# Nanobody mutations against Cx9C motif-containing protein 4

The target is the mitochondrial Cx9C motif-containing protein 4 of Torulaspora.

Target sequence: MSDPCKPEACAIQNCLISSDYKESKCQDLVDQLYRCCDKFYKEDGKENKSPCCPKPDLLALKMKQRGL

Starting nanobody, numbered sequentially like the target: EVQLVESGGGQVETGGSLRLSCQASGSDDSIWMEAWFRQRPGKEREFVATIRGADGSITYGSSVKGRFTISRDNAKSTVYLQMNSLKPEDTAVYYCYALSHGLFSWGQGTQVTVSS

Predicted structure:
Amino acid sequence: MSDPCKPEACAIQNCLISSDYKESKCQDLVDQLYRCCDKFYKEDGKENKSPCCPKPDLLALKMKQRGL
Amino acid sequence: EVQLVESGGGQVETGGSLRLSCQASGSDDSIWMEAWFRQRPGKEREFVATIRGADGSITYGSSVKGRFTISRDNAKSTVYLQMNSLKPEDTAVYYCYALSHGLFSWGQGTQVTVSS
């Protein structure tokens, strides 16, 4: 299973479309994506790559900024 | 981080045409979708057009359908908005928007002014 966080990525896109691009309504889904991506990198190491996830350094920064 | 730079705005007469460009730059080419929004004087930002990266599907706002065309050149990382049959009501700041990896990116905007 090469893209375990794809459902979380799709949920964000669908939320934006359904909310008329109101980003504030979709923030919990962004948090869920980042939690999924964090688990993904920790289980398989930082050499893993996913088009659904920020690179590990950016992910860590964004999670810190969001208190995750 | 994806950075967006709009260009192509300006002043044009009613009935005229303009083509806006939005060039994306940054460390990641995995943009999930791109869109154009506009903010008319005294109004809230409103949706104009979107194009999804995965399948190229396109949606337009009802006020611009049939007059505006969104397109993308993946080789140049650039999204275009061709605006035809312009009306004074199209006068606004036009913003480019992109979604990548849960990151929401907005351009700084380009002014379009349609004179009557």
């Amino acid at each position: 299973m090469s893209d375990p966080c794809k459902p979380e990525a799709c949920a964000i896109q669908n939320c934006l479309i359904s909310s008329d691009y109101k980003e504030s309504k979709c923030q919990d889904l962004v948090d869920q994506l980042y939690r999924c991506c964090d688990k993904f990198y920790k289980e398989d190491g930082k050499e893993n790559k996913s088009p659904c996830c920020p690179k590990p350094d950016l992910l860590a920064l964004k999670m810190k900024q969001r208190g995750l | 981080e994806v950075q967006l730079v709009e260009s192509g705005g300006g002043q044009v007469e009613t009935g005229g045409s303009l083509r806006l460009s939005c060039q994306a730059s940054g460390s990641d080419d995995s943009i999930w979708m791109e869109a154009w929004f506009r903010q008319r004087p005294g109004k809230e930002r409103e949706f104009v057009a979107t194009i999804r990266g995965a399948d190229g599907s396109i949606t337009y706002g009802s006020s611009v359908k049939g007059r505006f065309t969104i397109s993308r050149d993946n080789a140049k990382s650039t999204v275009y908005l061709q605006m035809n049959s312009l009306k004074p009501e199209d006068t606004a700041v036009y913003y480019c928007y992109a979604l990548s990896h849960g990151l929401f990116s907005w351009g700084q905007g380009t002014q379009v002014t349609v004179s009557s």

Every structure and outcome here is computed, and none rests on a binding measurement.

## Met33 to Leu, His101 to Asn

Problem: Binder Met33 touches target Gln13, Leu16 and Tyr21, while binder His101 lies along the target's Pro51–Pro54 loop. What do leucine and asparagine change?

Solution: The candidate ranks about level, so the start remains the running best. Leucine only grazes target Tyr21, while asparagine hydrogen-bonds to target Tyr34 and Cys53. Loss and gain may cancel.

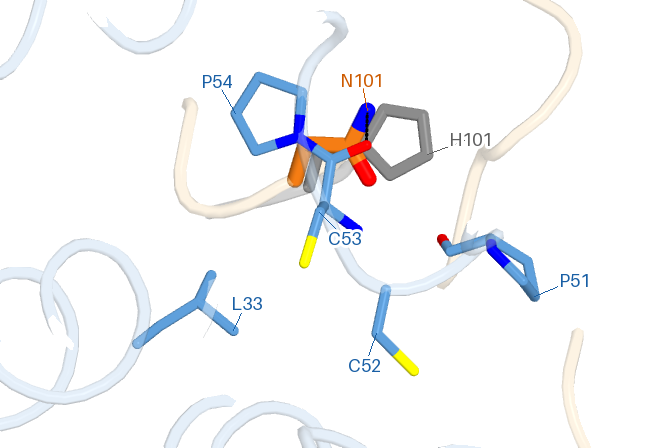
His101 to Asn beside target Pro51–Pro54, with the old side chain gray, the new orange and target residues blue. These views use one predicted model apiece and draw its polar contacts as dashes; the discussion ignores those that don't recur across predictions.

## Trp32 to Phe, Leu103 to Tyr

Problem: Binder Trp32 covers target Ala9, Ile12, Gln13, Leu33 and Cys52, and binder Leu103 meets target Lys62. Do phenylalanine and tyrosine help?

Solution: By the score, little changes. Phenylalanine trades target Ile12 and Leu33 for Pro51, and tyrosine adds target Leu58, so packing seems merely redistributed.

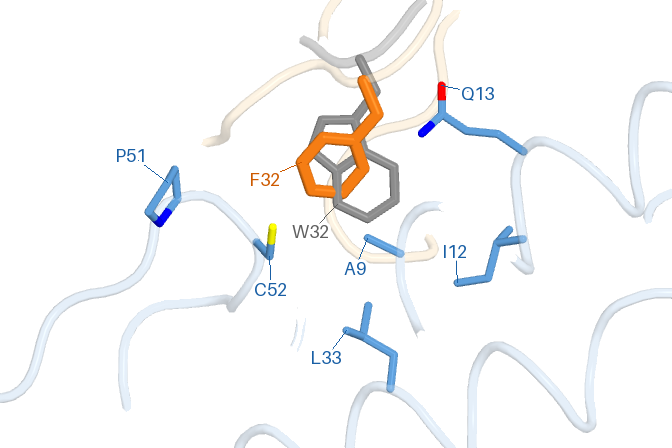
Trp32 to Phe among target Ala9, Ile12, Gln13 and Cys52.

## Ser30 to Arg, Leu103 to Gly, Phe104 to Val

Problem: Binder Ser30 grazes target Pro51, Leu103 meets target Lys62, and Phe104 covers target Ile12, Leu16, Glu23 and Val30. How do arginine, glycine and valine fare?

Solution: They rank worse, and the complex cannot be modelled reliably. Shrinking neighboring hydrophobic side chains may remove too much packing, though arginine could also contribute.

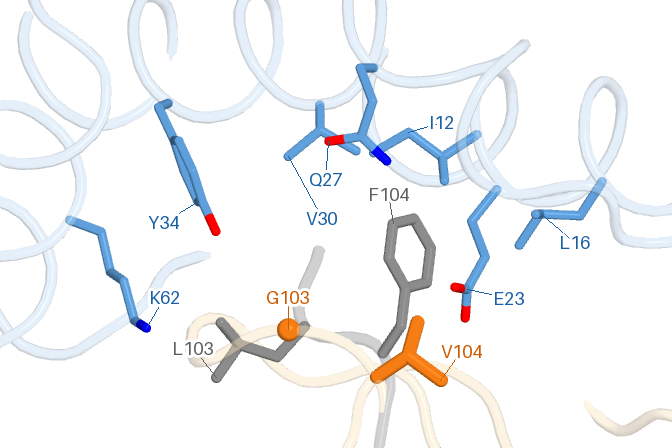
Phe104 to Val and Leu103 to Gly near target Leu16, Val30 and Lys62.

## Ser30 to Arg, Tyr97 to Ser

Problem: Binder Ser30 skims target Pro51, while Tyr97 rests against target Tyr21 and hydrogen-bonds to target Glu23. What if they become arginine and serine?

Solution: This candidate is inferior by the score, with no dependable placement. Serine probably cannot match tyrosine's reach, but its effect is inseparable from arginine's.

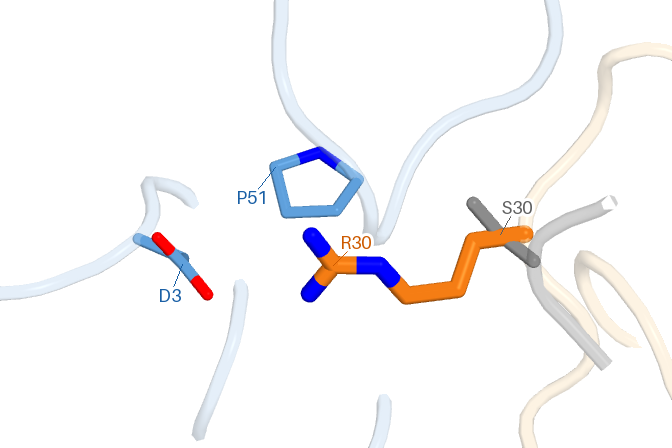
Ser30 to Arg near target Asp3 and Pro51.

## Ser30 to Phe, Trp32 to Asn, Phe104 to Leu

Problem: Binder Ser30, beside target Pro51, gains a ring, while binder Trp32 and Phe104, both against target Ile12, lose theirs. How does that exchange rank?

Solution: It ranks worse, and its binding geometry is uncertain. Polar asparagine and the smaller leucine plausibly cover the target's nonpolar helical surface poorly.

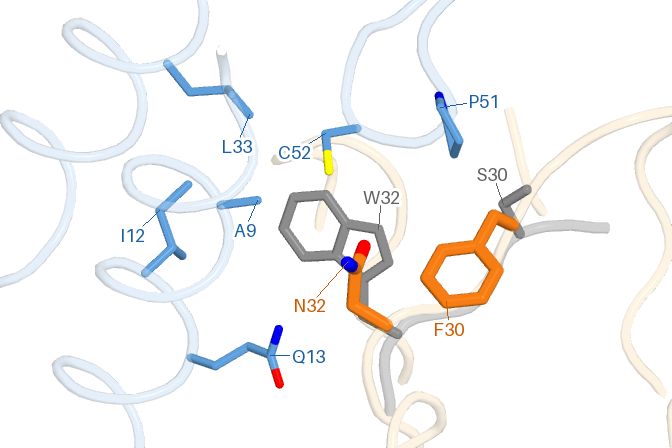
Trp32 to Asn and Ser30 to Phe near target Ile12, Leu33 and Pro51.

## Met33 to Trp, Leu103 to Ile

Problem: Binder Met33 sits against target Gln13, Leu16 and Tyr21, and Leu103 against target Lys62. Do tryptophan and isoleucine suit these places?

Solution: The pair is inferior by the score. No trustworthy complex emerges, so crowding by the rigid tryptophan is only a guess.

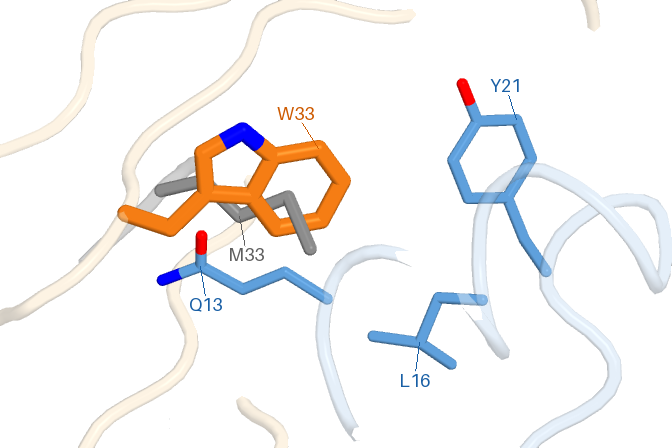
Met33 to Trp beside target Gln13, Leu16 and Tyr21.

## Ser27 to Ala, Gly102 to Asp, Leu103 to Phe

Problem: Binder Ser27 has no stable contact, Gly102 skims target Ile12, Val30, Leu33 and Tyr34, and Leu103 meets target Lys62. What do alanine, aspartate and phenylalanine bring?

Solution: The ranking hardly moves. Aspartate forms a salt bridge with target Lys62, and phenylalanine covers the patch that glycine skimmed. Binder Phe104 loses target Ile12, perhaps offsetting those gains.

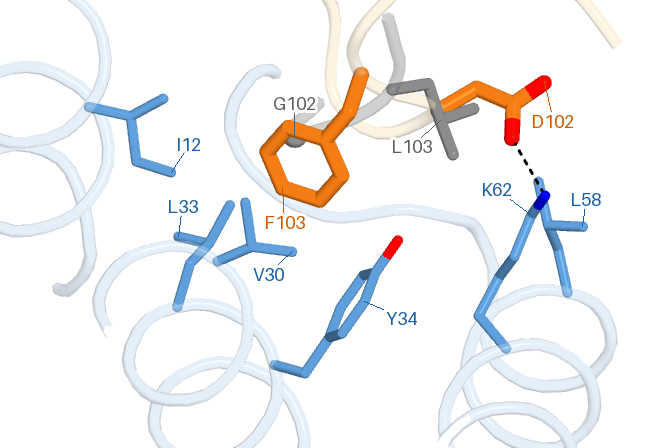
Leu103 to Phe and Gly102 to Asp near target Val30, Tyr34 and Lys62.

## Gly102 to Asp

Problem: What if aspartate alone replaces binder Gly102, which lightly touches that same patch around target Val30?

Solution: Again the result is roughly a tie. Aspartate merely brushes target Leu58, and binder Leu103 shifts from target Lys62 to Val30. The earlier salt bridge apparently depends on the accompanying mutations.

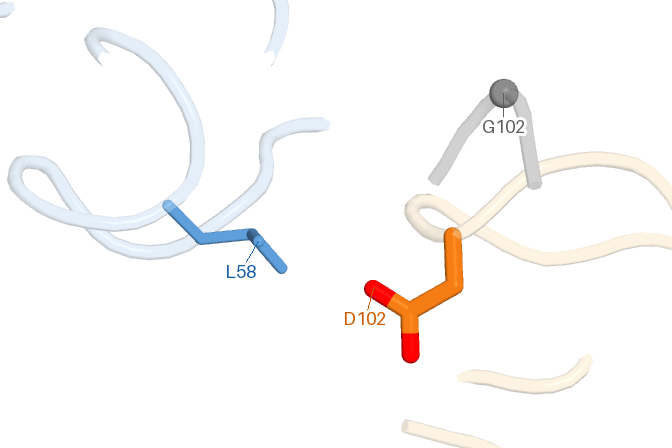
Gly102 to Asp near target Leu58, with the old binder overlaid on the new pose.

## Gly102 to Arg, Phe104 to Ala

Problem: Binder Gly102 lies lightly on target Ile12 and Val30, where Phe104 also packs. What follows from arginine at the first position and alanine at the second?

Solution: The candidate ranks about even with the start. Arginine reaches target Leu58, and alanine makes a backbone hydrogen bond to target Glu23, which loses its bond to binder Trp106. Binder Leu103 moves onto target Val30, possibly compensating for the missing ring.

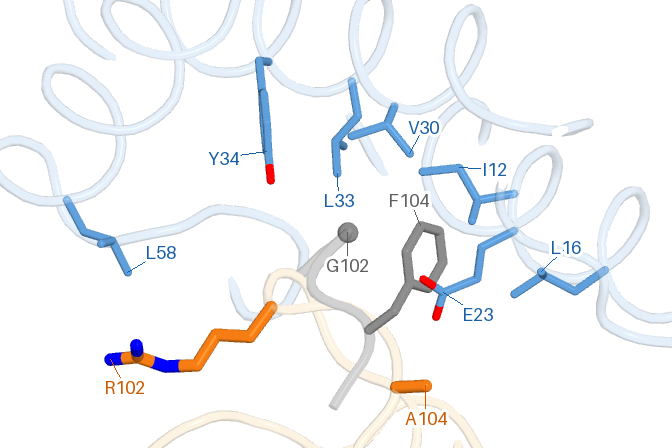
Phe104 to Ala and Gly102 to Arg near target Glu23, Val30 and Leu58.

## Ala54 to Glu, His101 to Asn, Leu103 to Gly

Problem: Binder Ala54 has no lasting contact, His101 follows the target's Pro51–Pro54 loop, and Leu103 touches target Lys62. How do glutamate, asparagine and glycine compare?

Solution: They are superior by the score, making this the running best. Glutamate forms a salt bridge with target Lys6, asparagine hydrogen-bonds to the backbone of target Pro51 and Cys53, and glycine grazes target Tyr34. Charge pairing and an amide suited to exposed backbone may both help, but no mutation is isolated.

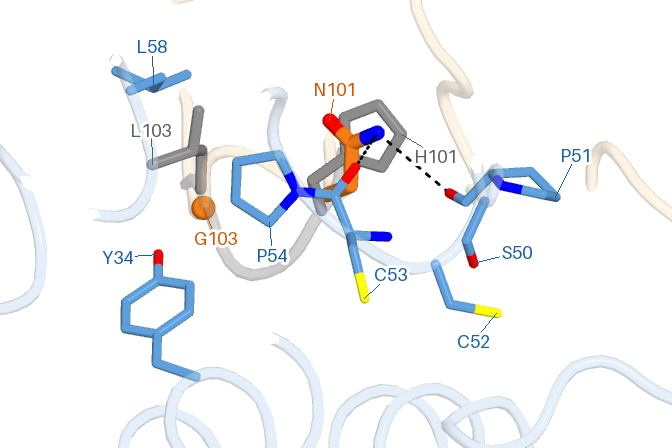
His101 to Asn and Leu103 to Gly near target Tyr34 and Pro51–Pro54.

## Asp29 to Glu, Asn101 to Leu

Problem: Binder Asp29 lacks a steady partner, and the new Asn101 bonds to the target loop's backbone. Are glutamate and leucine preferable?

Solution: This pair ranks worse. Glutamate reaches target Leu58, and leucine still lies against the loop, but the bonds to target Pro51 and Cys53 vanish. Leucine's lack of a polar group is a likely cause.

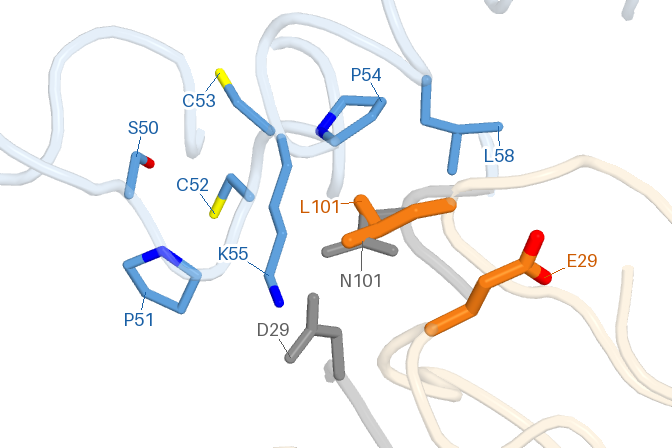
Asn101 to Leu and Asp29 to Glu near target Pro51–Pro54 and Leu58.

## Trp32 to Phe

Problem: Binder Trp32 now touches target Ala9, Gln13, Leu33 and Cys52 and hydrogen-bonds to the backbone of target Pro51. What does phenylalanine do alone?

Solution: It ranks better and joins the running best. The packing partners remain without the hydrogen bond, and binder Arg52 gains contact with target Gln13. The smaller ring may fit more comfortably. Its earlier tie involves another background and a second mutation, so context seems to matter.

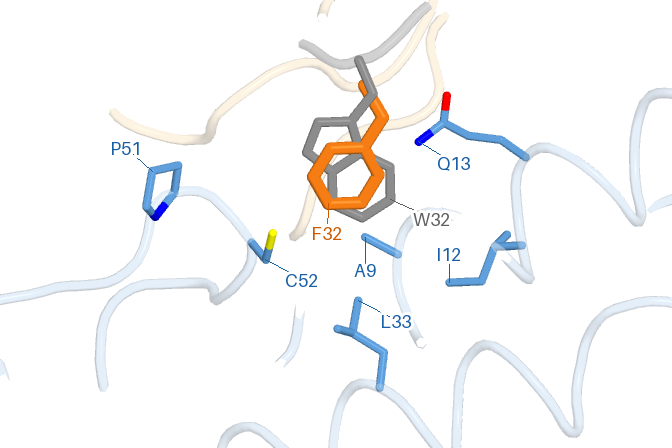
Trp32 to Phe among target Ala9, Gln13, Leu33 and Cys52.

## Met33 to Val, Leu99 to Met

Problem: Binder Met33 contacts target Gln13, Ile17 and Tyr21, and Leu99 contacts target Ile12, Gln13 and Leu16. How do valine and methionine, also hydrophobic, perform?

Solution: They rank far worse, leaving no reliable model of the complex. This helical face probably needs particular side-chain shapes as well as hydrophobicity, though either mutation could be responsible.

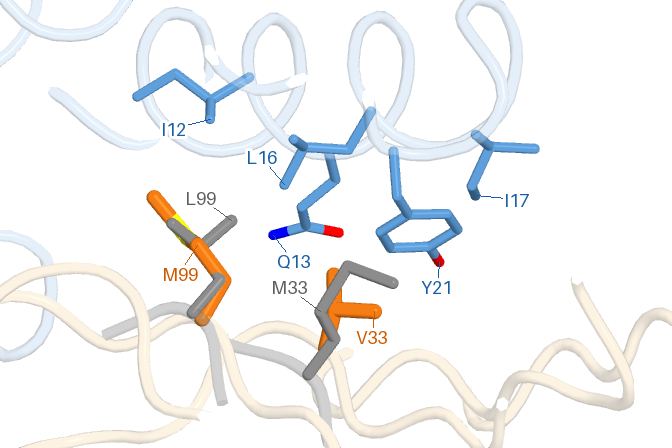
Leu99 to Met and Met33 to Val near target Gln13, Leu16 and Tyr21.

## Ser30 to Thr

Problem: Binder Ser30 now rests on target Pro51 and hydrogen-bonds to its backbone. Does threonine's extra methyl group matter?

Solution: The ranking is essentially unchanged, and serine stays. Threonine makes the same contacts, presumably because it keeps the hydroxyl.

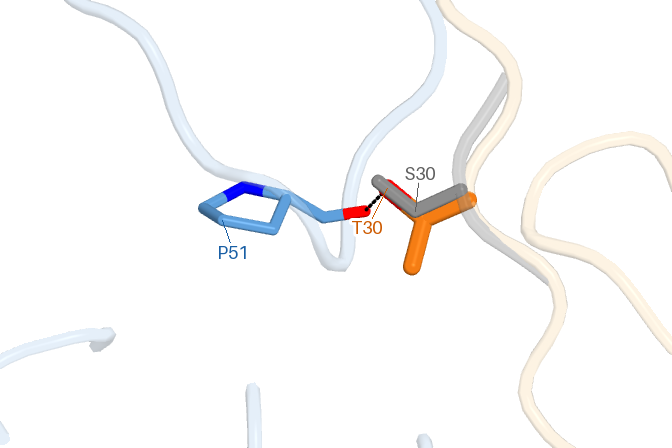
Ser30 to Thr beside target Pro51.

## Asp29 to Leu, Ser30 to Leu

Problem: Binder Asp29 brushes target Pro54 and Leu58, while Ser30 bonds to target Pro51. What happens when both become leucine?

Solution: The candidate is superior by the score and becomes the running best. Binder Leu29 settles against target Leu58, and Leu30 stays on target Pro51 without the hydrogen bond. Binder Glu1 loses its packing against target Lys62. Matching nonpolar surfaces plausibly outweighs those losses.

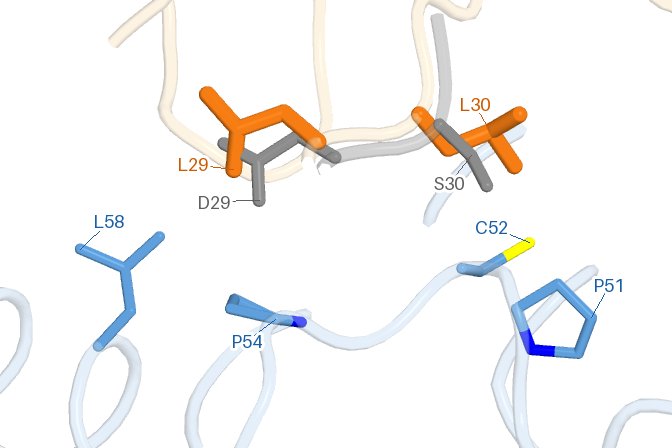
Ser30 to Leu and Asp29 to Leu near target Pro51, Pro54 and Leu58.

## Gly53 to Ile, Asp55 to Thr

Problem: Gly53 and Asp55, in the binder's CDR2, make no consistent target contact. Do isoleucine and threonine make a difference?

Solution: The pair ranks better and is carried forward. Neither new residue holds a target contact, so contacts do not explain the gain. Altered loop flexibility or charge is one possibility.

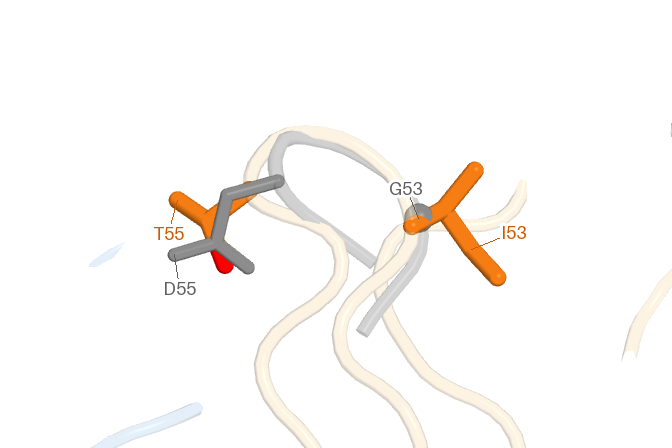
Gly53 to Ile and Asp55 to Thr, with no target residue near enough to draw.

## Asn101 to Trp, Gly102 to Ala, Phe104 to Val

Problem: Binder Asn101 bonds to target Tyr34 and Cys53, Gly102 makes a backbone bond to target Lys62, and Phe104 covers target Leu16, Glu23 and Val30. How do tryptophan, alanine and valine rank?

Solution: By the score, they are far inferior. Tryptophan leaves target Cys52 and Cys53 for Leu58 and Lys62, alanine lacks glycine's bond, and valine misses target Val30. Binder Asp28 also loses its salt bridge with target Lys55, and binder Thr50 its bond to target Tyr21, suggesting disruption beyond CDR3.

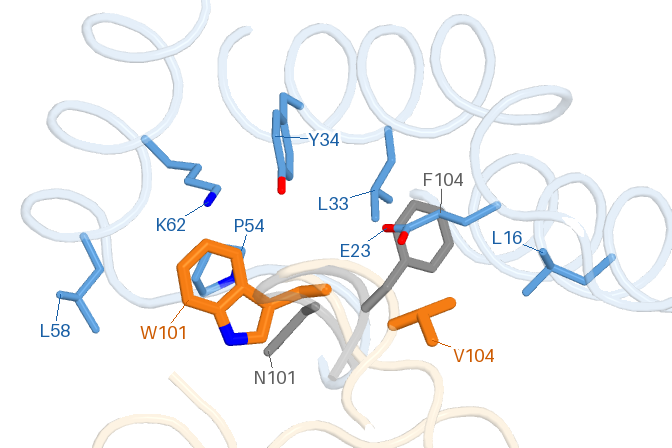
Asn101 to Trp and Phe104 to Val near target Leu16, Glu23, Tyr34 and Pro54.

## Leu30 to Ser, Phe32 to Trp, Asn101 to His

Problem: Binder Leu30 touches target Pro51, Phe32 sits by target Ala9 and Cys52, and Asn101 bonds to target Cys53. What does restoring the starting serine, tryptophan and histidine do?

Solution: The candidate ranks far worse. Serine and tryptophan regain hydrogen bonds to target Pro51, but histidine loses target Cys52 and the bond to Cys53. Binder Asp28 loses its salt bridge, and Leu29 leaves target Leu58. Overall fit seems to matter more than the recovered bonds.

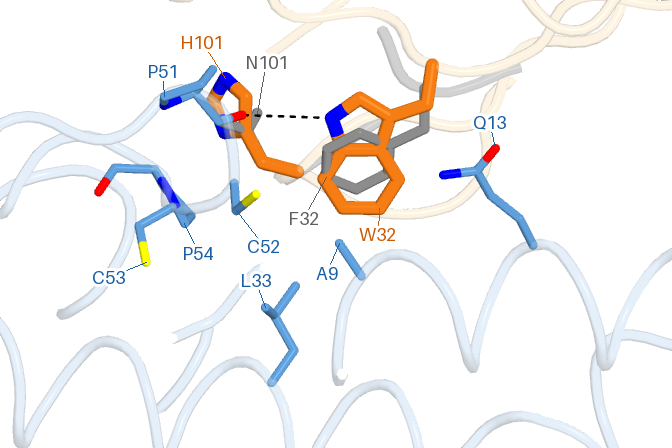
Asn101 to His and Phe32 to Trp near target Ala9, Gln13 and Pro51–Pro54.

## What this target wants

The overall best carries Asp29 to Leu, Ser30 to Leu, Trp32 to Phe, Gly53 to Ile, Ala54 to Glu, Asp55 to Thr, His101 to Asn and Leu103 to Gly. It ranks far better than the start, and its interface is predicted with confidence.

Final sequence: EVQLVESGGGQVETGGSLRLSCQASGSDLLIFMEAWFRQRPGKEREFVATIRIETGSITYGSSVKGRFTISRDNAKSTVYLQMNSLKPEDTAVYYCYALSNGGFSWGQGTQVTVSS

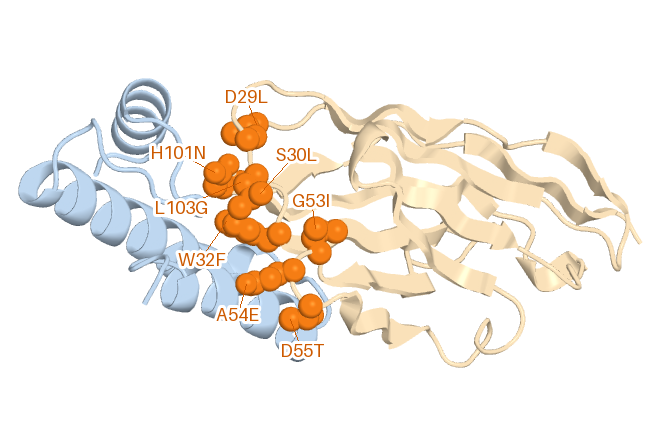
The final complex, with the target pale blue, the binder pale orange and mutated side chains as orange spheres.

The predictions favor a hydrophobic center, with binder Phe32, Met33, Leu99 and Phe104 against the target's helices and the rings of binder Phe37, Phe47 and Tyr97 around target Tyr21. Nonpolar binder Leu29 and Leu30 extend the packing to target Leu58 and Pro51.

They also favor well-placed polar groups: a compact amide at binder position 101 for the target loop's backbone, hydrogen bonds from Tyr97 and Trp106 to target Glu23, and acidic binder Glu1, Asp28 and Glu54 opposite target Lys62, Lys55 and Lys6. Of the retained mutations, only Trp32 to Phe shows its benefit alone.

They disfavor combinations that put leucine or tryptophan at binder position 101, strip the ring from 32 or 97, or place valine or tryptophan at 33. Shrinking Phe104 is risky too, although alanine is tolerated in a candidate whose Leu103 takes over part of the packing.